Substitutions in a minibinder against a Massilia OmpA family protein

The target was an OmpA family protein from Massilia.

Target sequence: MRHILSALSVCLACALPATVRAEPAKVQFATEVFFDSGSARLSADAVSILDQVLSKSSELEPELIMAIGHTDALLSDARAQTLSVQRAEAVKKYLADKGFERIRIYTEGKAKRLPVAENDTREGRARNNRVEVQLVGPRPGAAEQ

Starting binder: SRARLERLRALFIQQFRKPSAENRAALAELIDPLTREALRAEMGDADGRFEEHLREIERAIAQ

Structure prediction before any mutation:
Amino acid sequence: MRHILSALSVCLACALPATVRAEPAKVQFATEVFFDSGSARLSADAVSILDQVLSKSSELEPELIMAIGHTDALLSDARAQTLSVQRAEAVKKYLADKGFERIRIYTEGKAKRLPVAENDTREGRARNNRVEVQLVGPRPGAAEQ
Amino acid sequence: SRARLERLRALFIQQFRKPSAENRAALAELIDPLTREALRAEMGDADGRFEEHLREIERAIAQ
């Protein structure tokens, strides 16, 4: 009786192509859009940035867009959560109205939990009143048929 | 189109699945230290948006 599990079985398992398992997707492009205190309205500047996001999405063909809303610290936790979601949803609505597939746009609100600047200055609060937008997809040249 | 939706589901889970410590660390490396600490404390699906989006994708696959 041969007890050697064939070296071919071990080599075949080791030789499984990485391309069959698909490499992890990565952030292809990231930007931010800013909001006036207490508002979820897209300004002209925000719209200009989102038009750039749409242009990048045509070039990069992302599989997923992430829109993560934030506020400054001037609101209650509950109001900050609601506003941050509303901001992310306003971004999603704009991108979807321009033809990006809705199911590929993830939205989340982080309220005031993730500041990027001081909340005790007007400039710091303006930096915190934002939506982070990330395009996520495969590495270049890994397109599937 | 089903294969494309299944890939989208796998990608979404990869990006946002309920983390082990390793997955939290990998996500936190993409953002500044103060945000990393906040994410460590608050990462998860407290408002249900990850699970809701995952279910949206799963419903699209079922069609």

Every structure and binding effect described here was a computer prediction, not a measurement.

The first mutant changed the binder's Arg7 to Leu and Leu11 to Met, and ranked far worse than the starting design. In helix 1, Arg7 had formed a salt bridge with target Glu63, while Leu11 had rested against target Ala25 and Glu63. Leucine cannot pair with a carboxylate, and methionine is more flexible than leucine. Either might have mattered, but the mutant had no reliable pose to inspect.

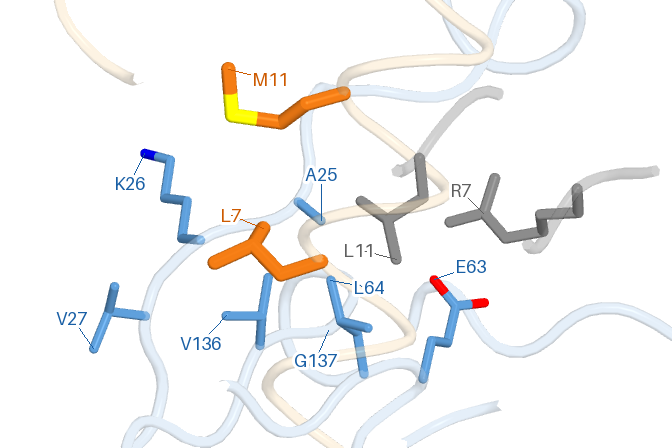
Arg7 to Leu and Leu11 to Met are overlaid on the earlier pose, with old side chains gray, new ones orange and target residues, including Ala25 and Glu63, blue. Here and below, any dashes link polar atoms that lie close in one sampled model; the discussion ignores those that don't recur across predictions.

Leu11 to Ile with Glu42 to Gln ranked worse than the start. Isoleucine moved a branch closer to the backbone, perhaps spoiling the fit against target Ala25 and Glu63. Glu42, in helix 2, had only grazed target Lys110. The new contacts could not be determined.

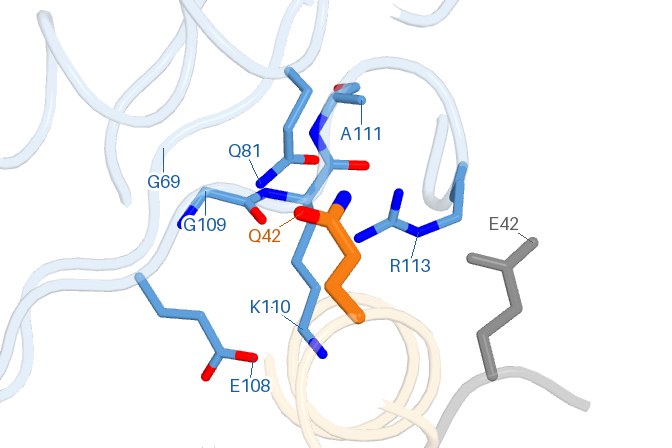
Glu42 to Gln is overlaid on the earlier pose near target Lys110 and Arg113.

Changing Asp47 to Ala and Arg49 to Gln was expected to hurt. In helix 2, Asp47 had hydrogen-bonded to target Gln81. Arg49 had lain against target Val85, paired with Glu89 and hydrogen-bonded to the backbone and side chain of Thr107. The mutant's pose was uncertain, but alanine and a shorter, neutral glutamine probably could not sustain this network.

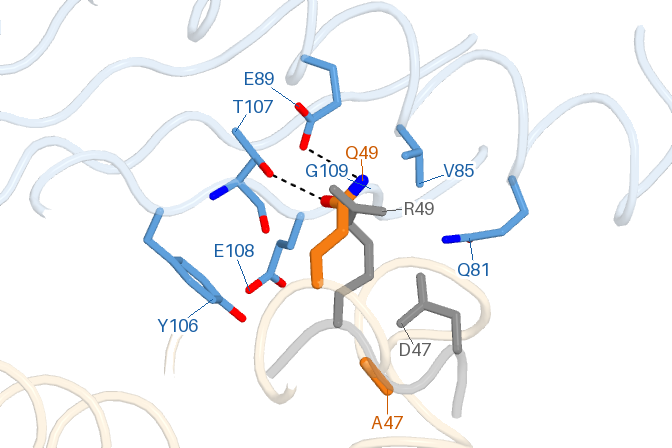
Asp47 to Ala and Arg49 to Gln are shown with target Gln81, Glu89 and Thr107.

A mutant combining Leu11 to Gln and Ala38 to Leu ranked worse than the start. It put a polar amide where leucine had met target Ala25 and Glu63, possibly weakening nonpolar packing. Ala38, in helix 2, had lacked a stable target contact, and without a dependable pose the effect of enlarging it was unclear.

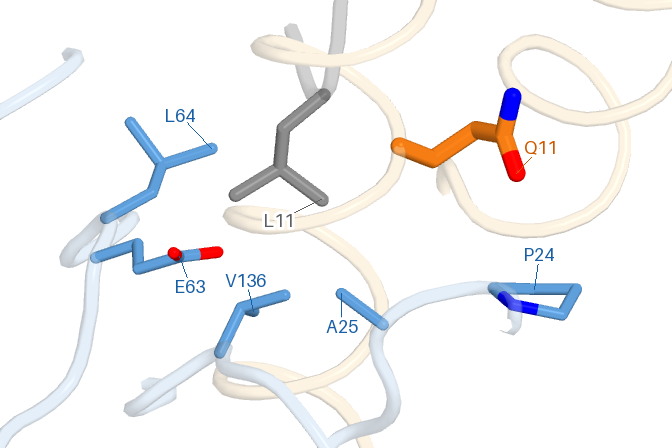
Leu11 to Gln is overlaid on the earlier pose beside target Ala25, Glu63 and Leu64.

Phe16 to Leu together with Glu56 to Tyr was expected to hurt greatly. The Phe16 ring in helix 1 had covered target Met66 and Tyr106, whereas Glu56 in helix 2 had just brushed target Ile103. Losing one ring or making room for the other could have been costly, though the mutant could not be placed reliably.

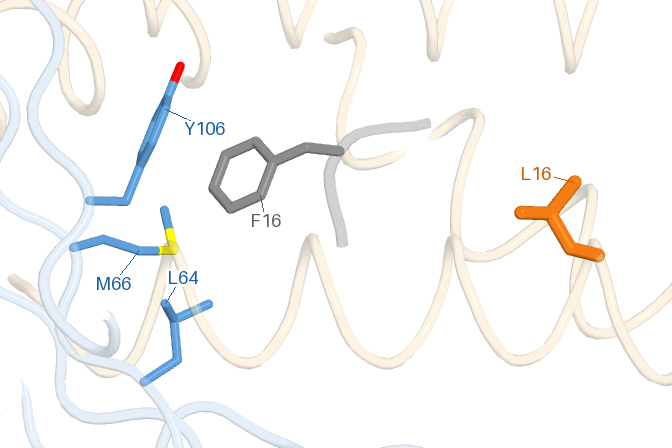
Phe16 to Leu is overlaid on the earlier pose with target Met66 and Tyr106.

With Phe12 to Tyr and Ile57 to Glu, the binder ranked worse. Phe12 in helix 1 had sat against target Leu64 and Tyr106, and Ile57 in helix 2 against target Ile103. No clear pose emerged, but both substitutions brought polar groups to a hydrophobic patch, where shedding water would probably carry a penalty.

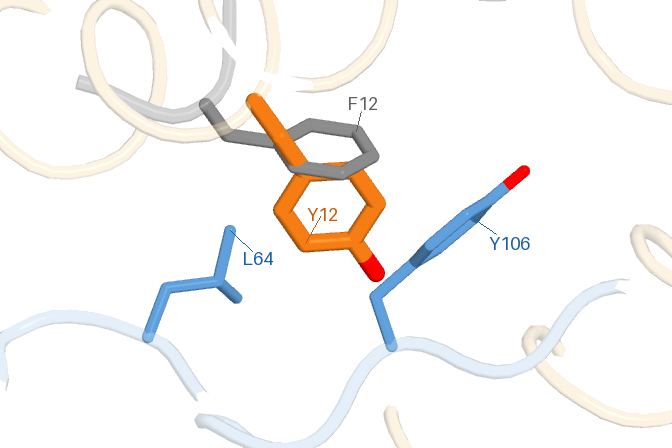
Phe12 to Tyr is shown with target Leu64 and Tyr106.

Arg4 to Ala and Leu8 to Gln, both in helix 1, were together expected to hurt. Alanine removed a positive charge near target Arg104, which should have eased repulsion. However, Leu8 had leaned on target Ile103 and Arg104, and making it polar may have outweighed that relief. The resulting interface was uncertain.

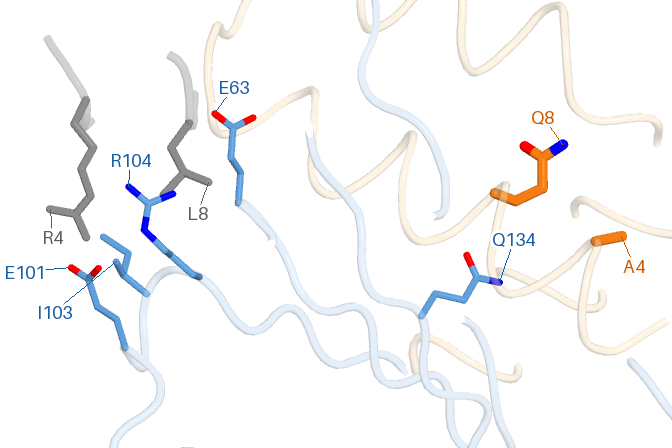
Arg4 to Ala and Leu8 to Gln are overlaid on the earlier pose near target Ile103 and Arg104.

The mutant carrying Asp32 to Leu and Ala38 to Tyr ranked far worse. Neither Asp32 in the binder's loop nor Ala38 had touched the target consistently, and the mutant gave no trustworthy pose, so contacts did not explain the drop.

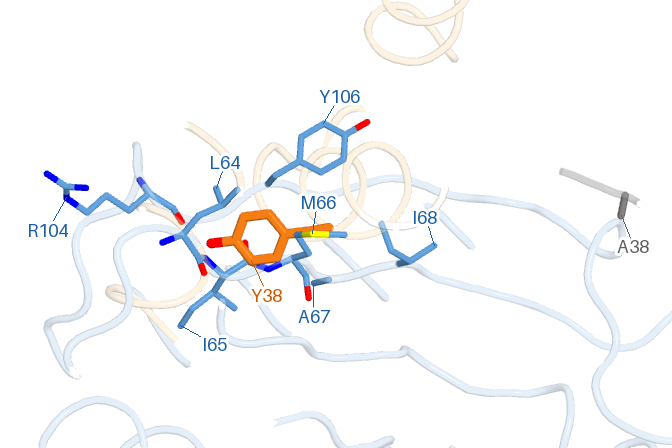
Ala38 to Tyr is overlaid on the earlier pose, with target Met66, Ile68 and Tyr106 drawn.

Pairing Arg4 to His with Asp32 to Pro was expected to hurt. Histidine, being mostly neutral, should have reduced repulsion from target Arg104, while proline restricted the backbone at a position with no lasting target contact. Loop strain was one possibility, but the pose was too uncertain to suggest a cause.

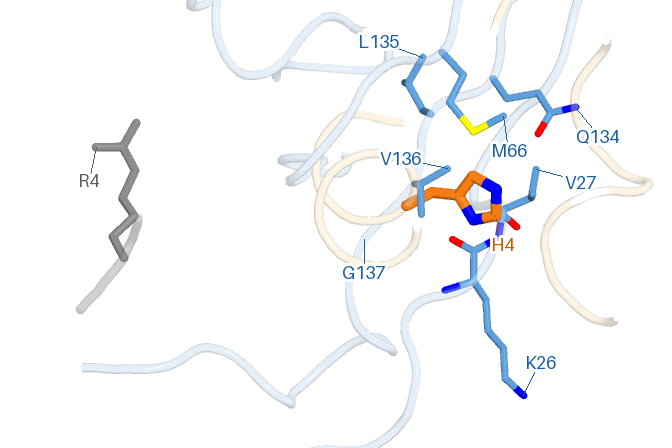
Arg4 to His is overlaid on the earlier pose, with target Val27, Met66 and Val136 drawn.

Arg49 to Ser with His53 to Val ranked far worse. Serine was probably too short to replace arginine's bonds to target Glu89 and Thr107. His53, a turn further along helix 2, had nestled against target Ile103 and Tyr106 and hydrogen-bonded to the Ile103 backbone, which a valine side chain cannot do. These losses were a plausible cause, although the new pose was unresolved.

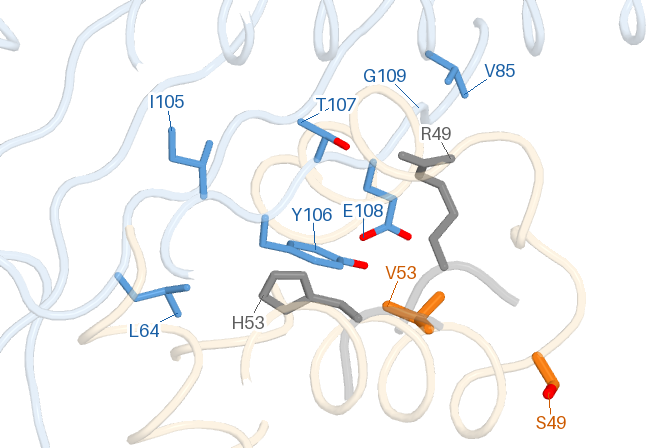
Arg49 to Ser and His53 to Val are overlaid on the earlier pose near target Val85, Tyr106 and Thr107.

Substituting Arg7 to His and Gln15 to Met was expected to hurt, leaving the starting design as the running best. Histidine was unlikely to preserve the salt bridge to target Glu63. Gln15, in helix 1, had touched target Val136, a reasonable partner for methionine, but there was no reliable pose to show whether they met.

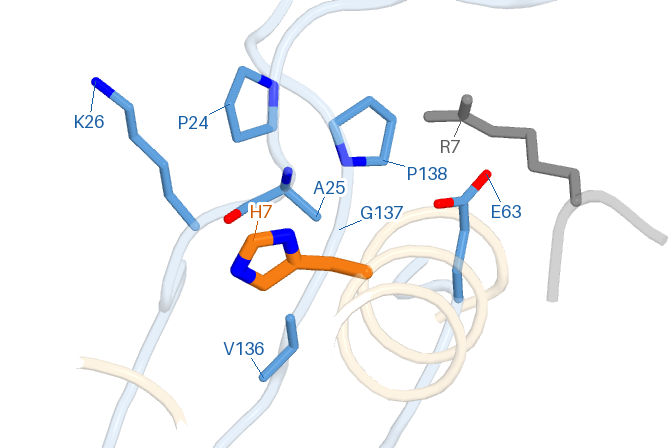
Arg7 to His is overlaid on the earlier pose near target Ala25 and Glu63.

Leu11 to Val with Glu42 to Gln ranked better and became the running best. Val11 contacted target Ala25 and Leu64, where leucine had met Ala25 and Glu63, and Gln42 had no consistent partner. The pose shifted, bringing binder Leu5 onto target Ile103 and binder Leu8 onto target Leu64, while binder Phe16 left target Tyr106. The earlier isoleucine mutant had also carried Gln42, so position 11 accounted for the difference between them. The smaller valine may have let helix 1 settle more snugly.

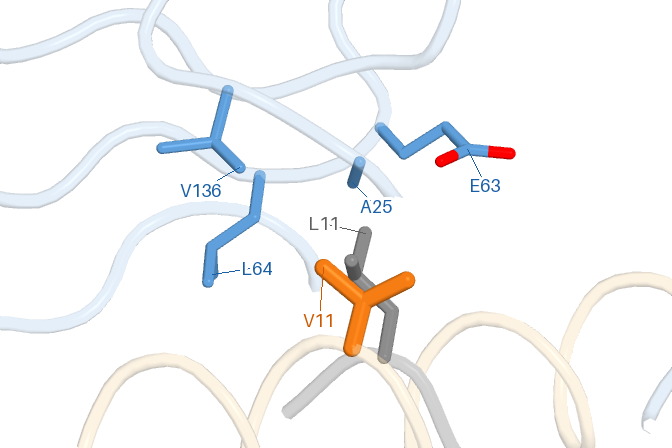
Leu11 to Val is shown with target Ala25, Glu63 and Leu64.

Added to that design, Pro19 to Met and Leu34 to Glu were expected to help, and both were kept. Pro19 in helix 1 had made no stable target contact, whereas Met19 reached the hydrophobic target residues Met66 and Ile68. Binder Phe16 regained target Tyr106, and binder Asn23 and Leu30 picked up target Leu114 and Pro115, respectively. Position 34 in helix 2 had no regular partner before or after. The broader packing suggested a role for methionine, but neither substitution was tried alone.

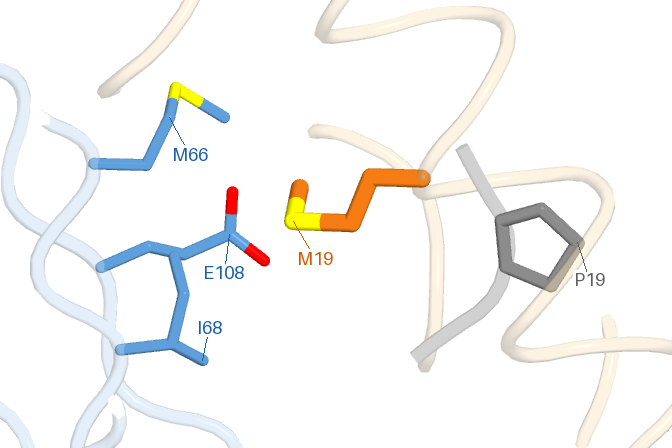
Pro19 to Met is shown near target Met66 and Ile68, with the old binder overlaid on the new pose.

Arg4 to Asp with Met19 to Trp ranked worse than the running best. Asp4 traded repulsion from target Arg104 for a salt bridge with target Arg139, and Trp19 kept target Met66 and Ile68 while adding Lys110. Binder Val11 also gained target Glu63. However, binder Leu30 lost target Pro115, and binder Glu56 lost target Ile103. The bulky indole may have disturbed packing elsewhere, though its effect could not be separated from that of Asp4.

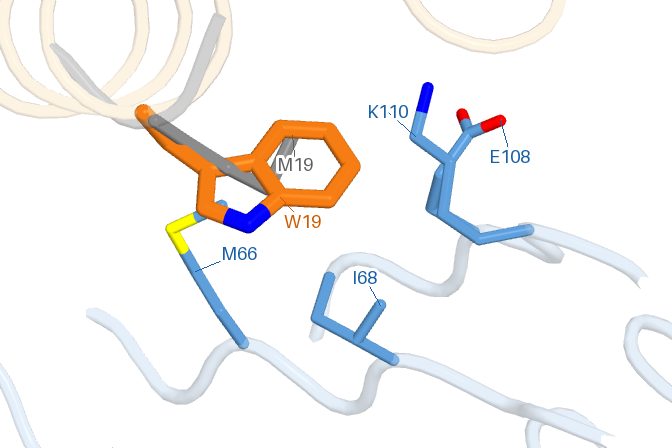
Met19 to Trp is shown with target Met66, Ile68 and Lys110.

Gln15 to Glu with Pro33 to Gly ranked better, giving a new running best. Glutamate, similar in shape to glutamine, lay against the same target residues, Leu64, Met66 and Val136. Position 33 in helix 2 still lacked a firm target contact. Binder Ala46 gained target Glu108, but binder Phe16 lost target Tyr106, and binder Arg7 lost its packing against target Glu63 and a hydrogen bond to the backbone of target Glu23. This exchange did not readily explain the improvement.

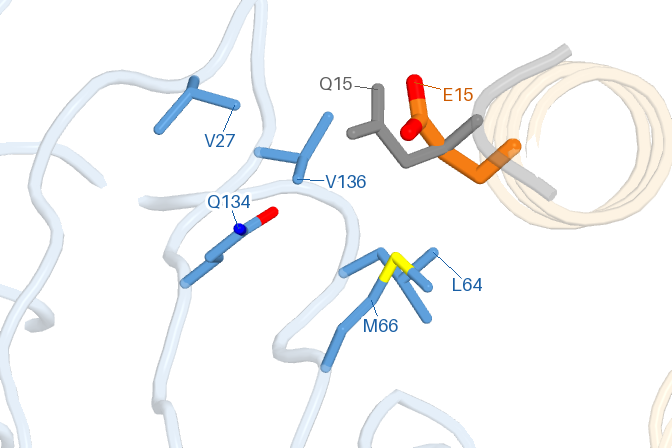
Gln15 to Glu is shown with target Leu64, Met66 and Val136.

Ala10 to Asp with Asn23 to Asp was expected to hurt greatly, and neither was kept. In helix 1, Ala10 had lacked a steady partner, while Asn23 had hydrogen-bonded to target Arg113. Aspartate could in principle pair with that arginine, so the old contacts offered little explanation, and the new ones were uncertain. Aspartate's low helix propensity may have contributed.

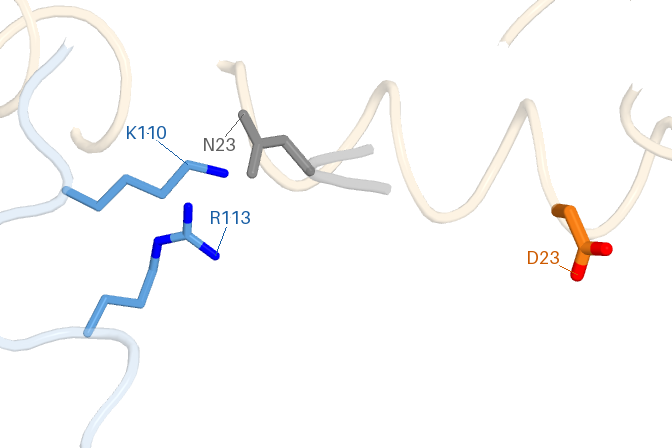
Asn23 to Asp is overlaid on the earlier pose near target Lys110 and Arg113.

The best design overall carried Leu11 to Val, Gln15 to Glu, Pro19 to Met, Pro33 to Gly, Leu34 to Glu and Glu42 to Gln. It ranked far better than the start, and its interface was predicted with confidence.

Final binder: SRARLERLRAVFIQEFRKMSAENRAALAELIDGETREALRAQMGDADGRFEEHLREIERAIAQ

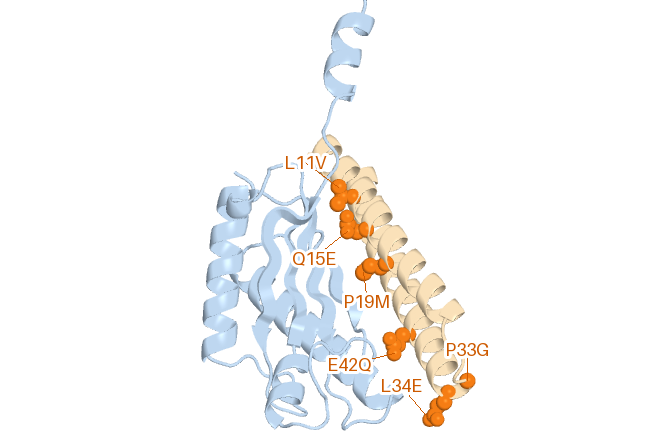
The final complex is shown with the target pale blue, the binder pale orange and the substituted side chains as orange spheres.

The predictions favored a binder with a closely fitted nonpolar face. Its Leu8, Phe12 and Ile57 covered the target patch formed by Leu64, Ile103 and Tyr106. At binder position 11, beside target Ala25, Glu63 and Leu64, compact valine was preferred to isoleucine. The best design also laid Glu15 across target Leu64, Met66 and Val136, and placed a flexible, hydrophobic Met19 against target Met66.

Around that face, the predictions favored polar side chains with specific partners. Binder Arg7 paired with target Glu63, binder Arg49 engaged target Glu89 and Thr107, and binder His53 combined ring packing with a hydrogen bond to the backbone of target Ile103. The neutral amides of binder Asn23 and Gln42 hydrogen-bonded to target Arg113 in the final model.

The predictions argued against shortening the binder's Arg7, Arg49 or His53, adding polarity at its positions 8, 11, 12 or 57, placing bulk at 38 or tryptophan at 19, and introducing aspartate at 10 and 23. Because substitutions came in pairs, these cautions applied more firmly to the combinations tried than to any single residue.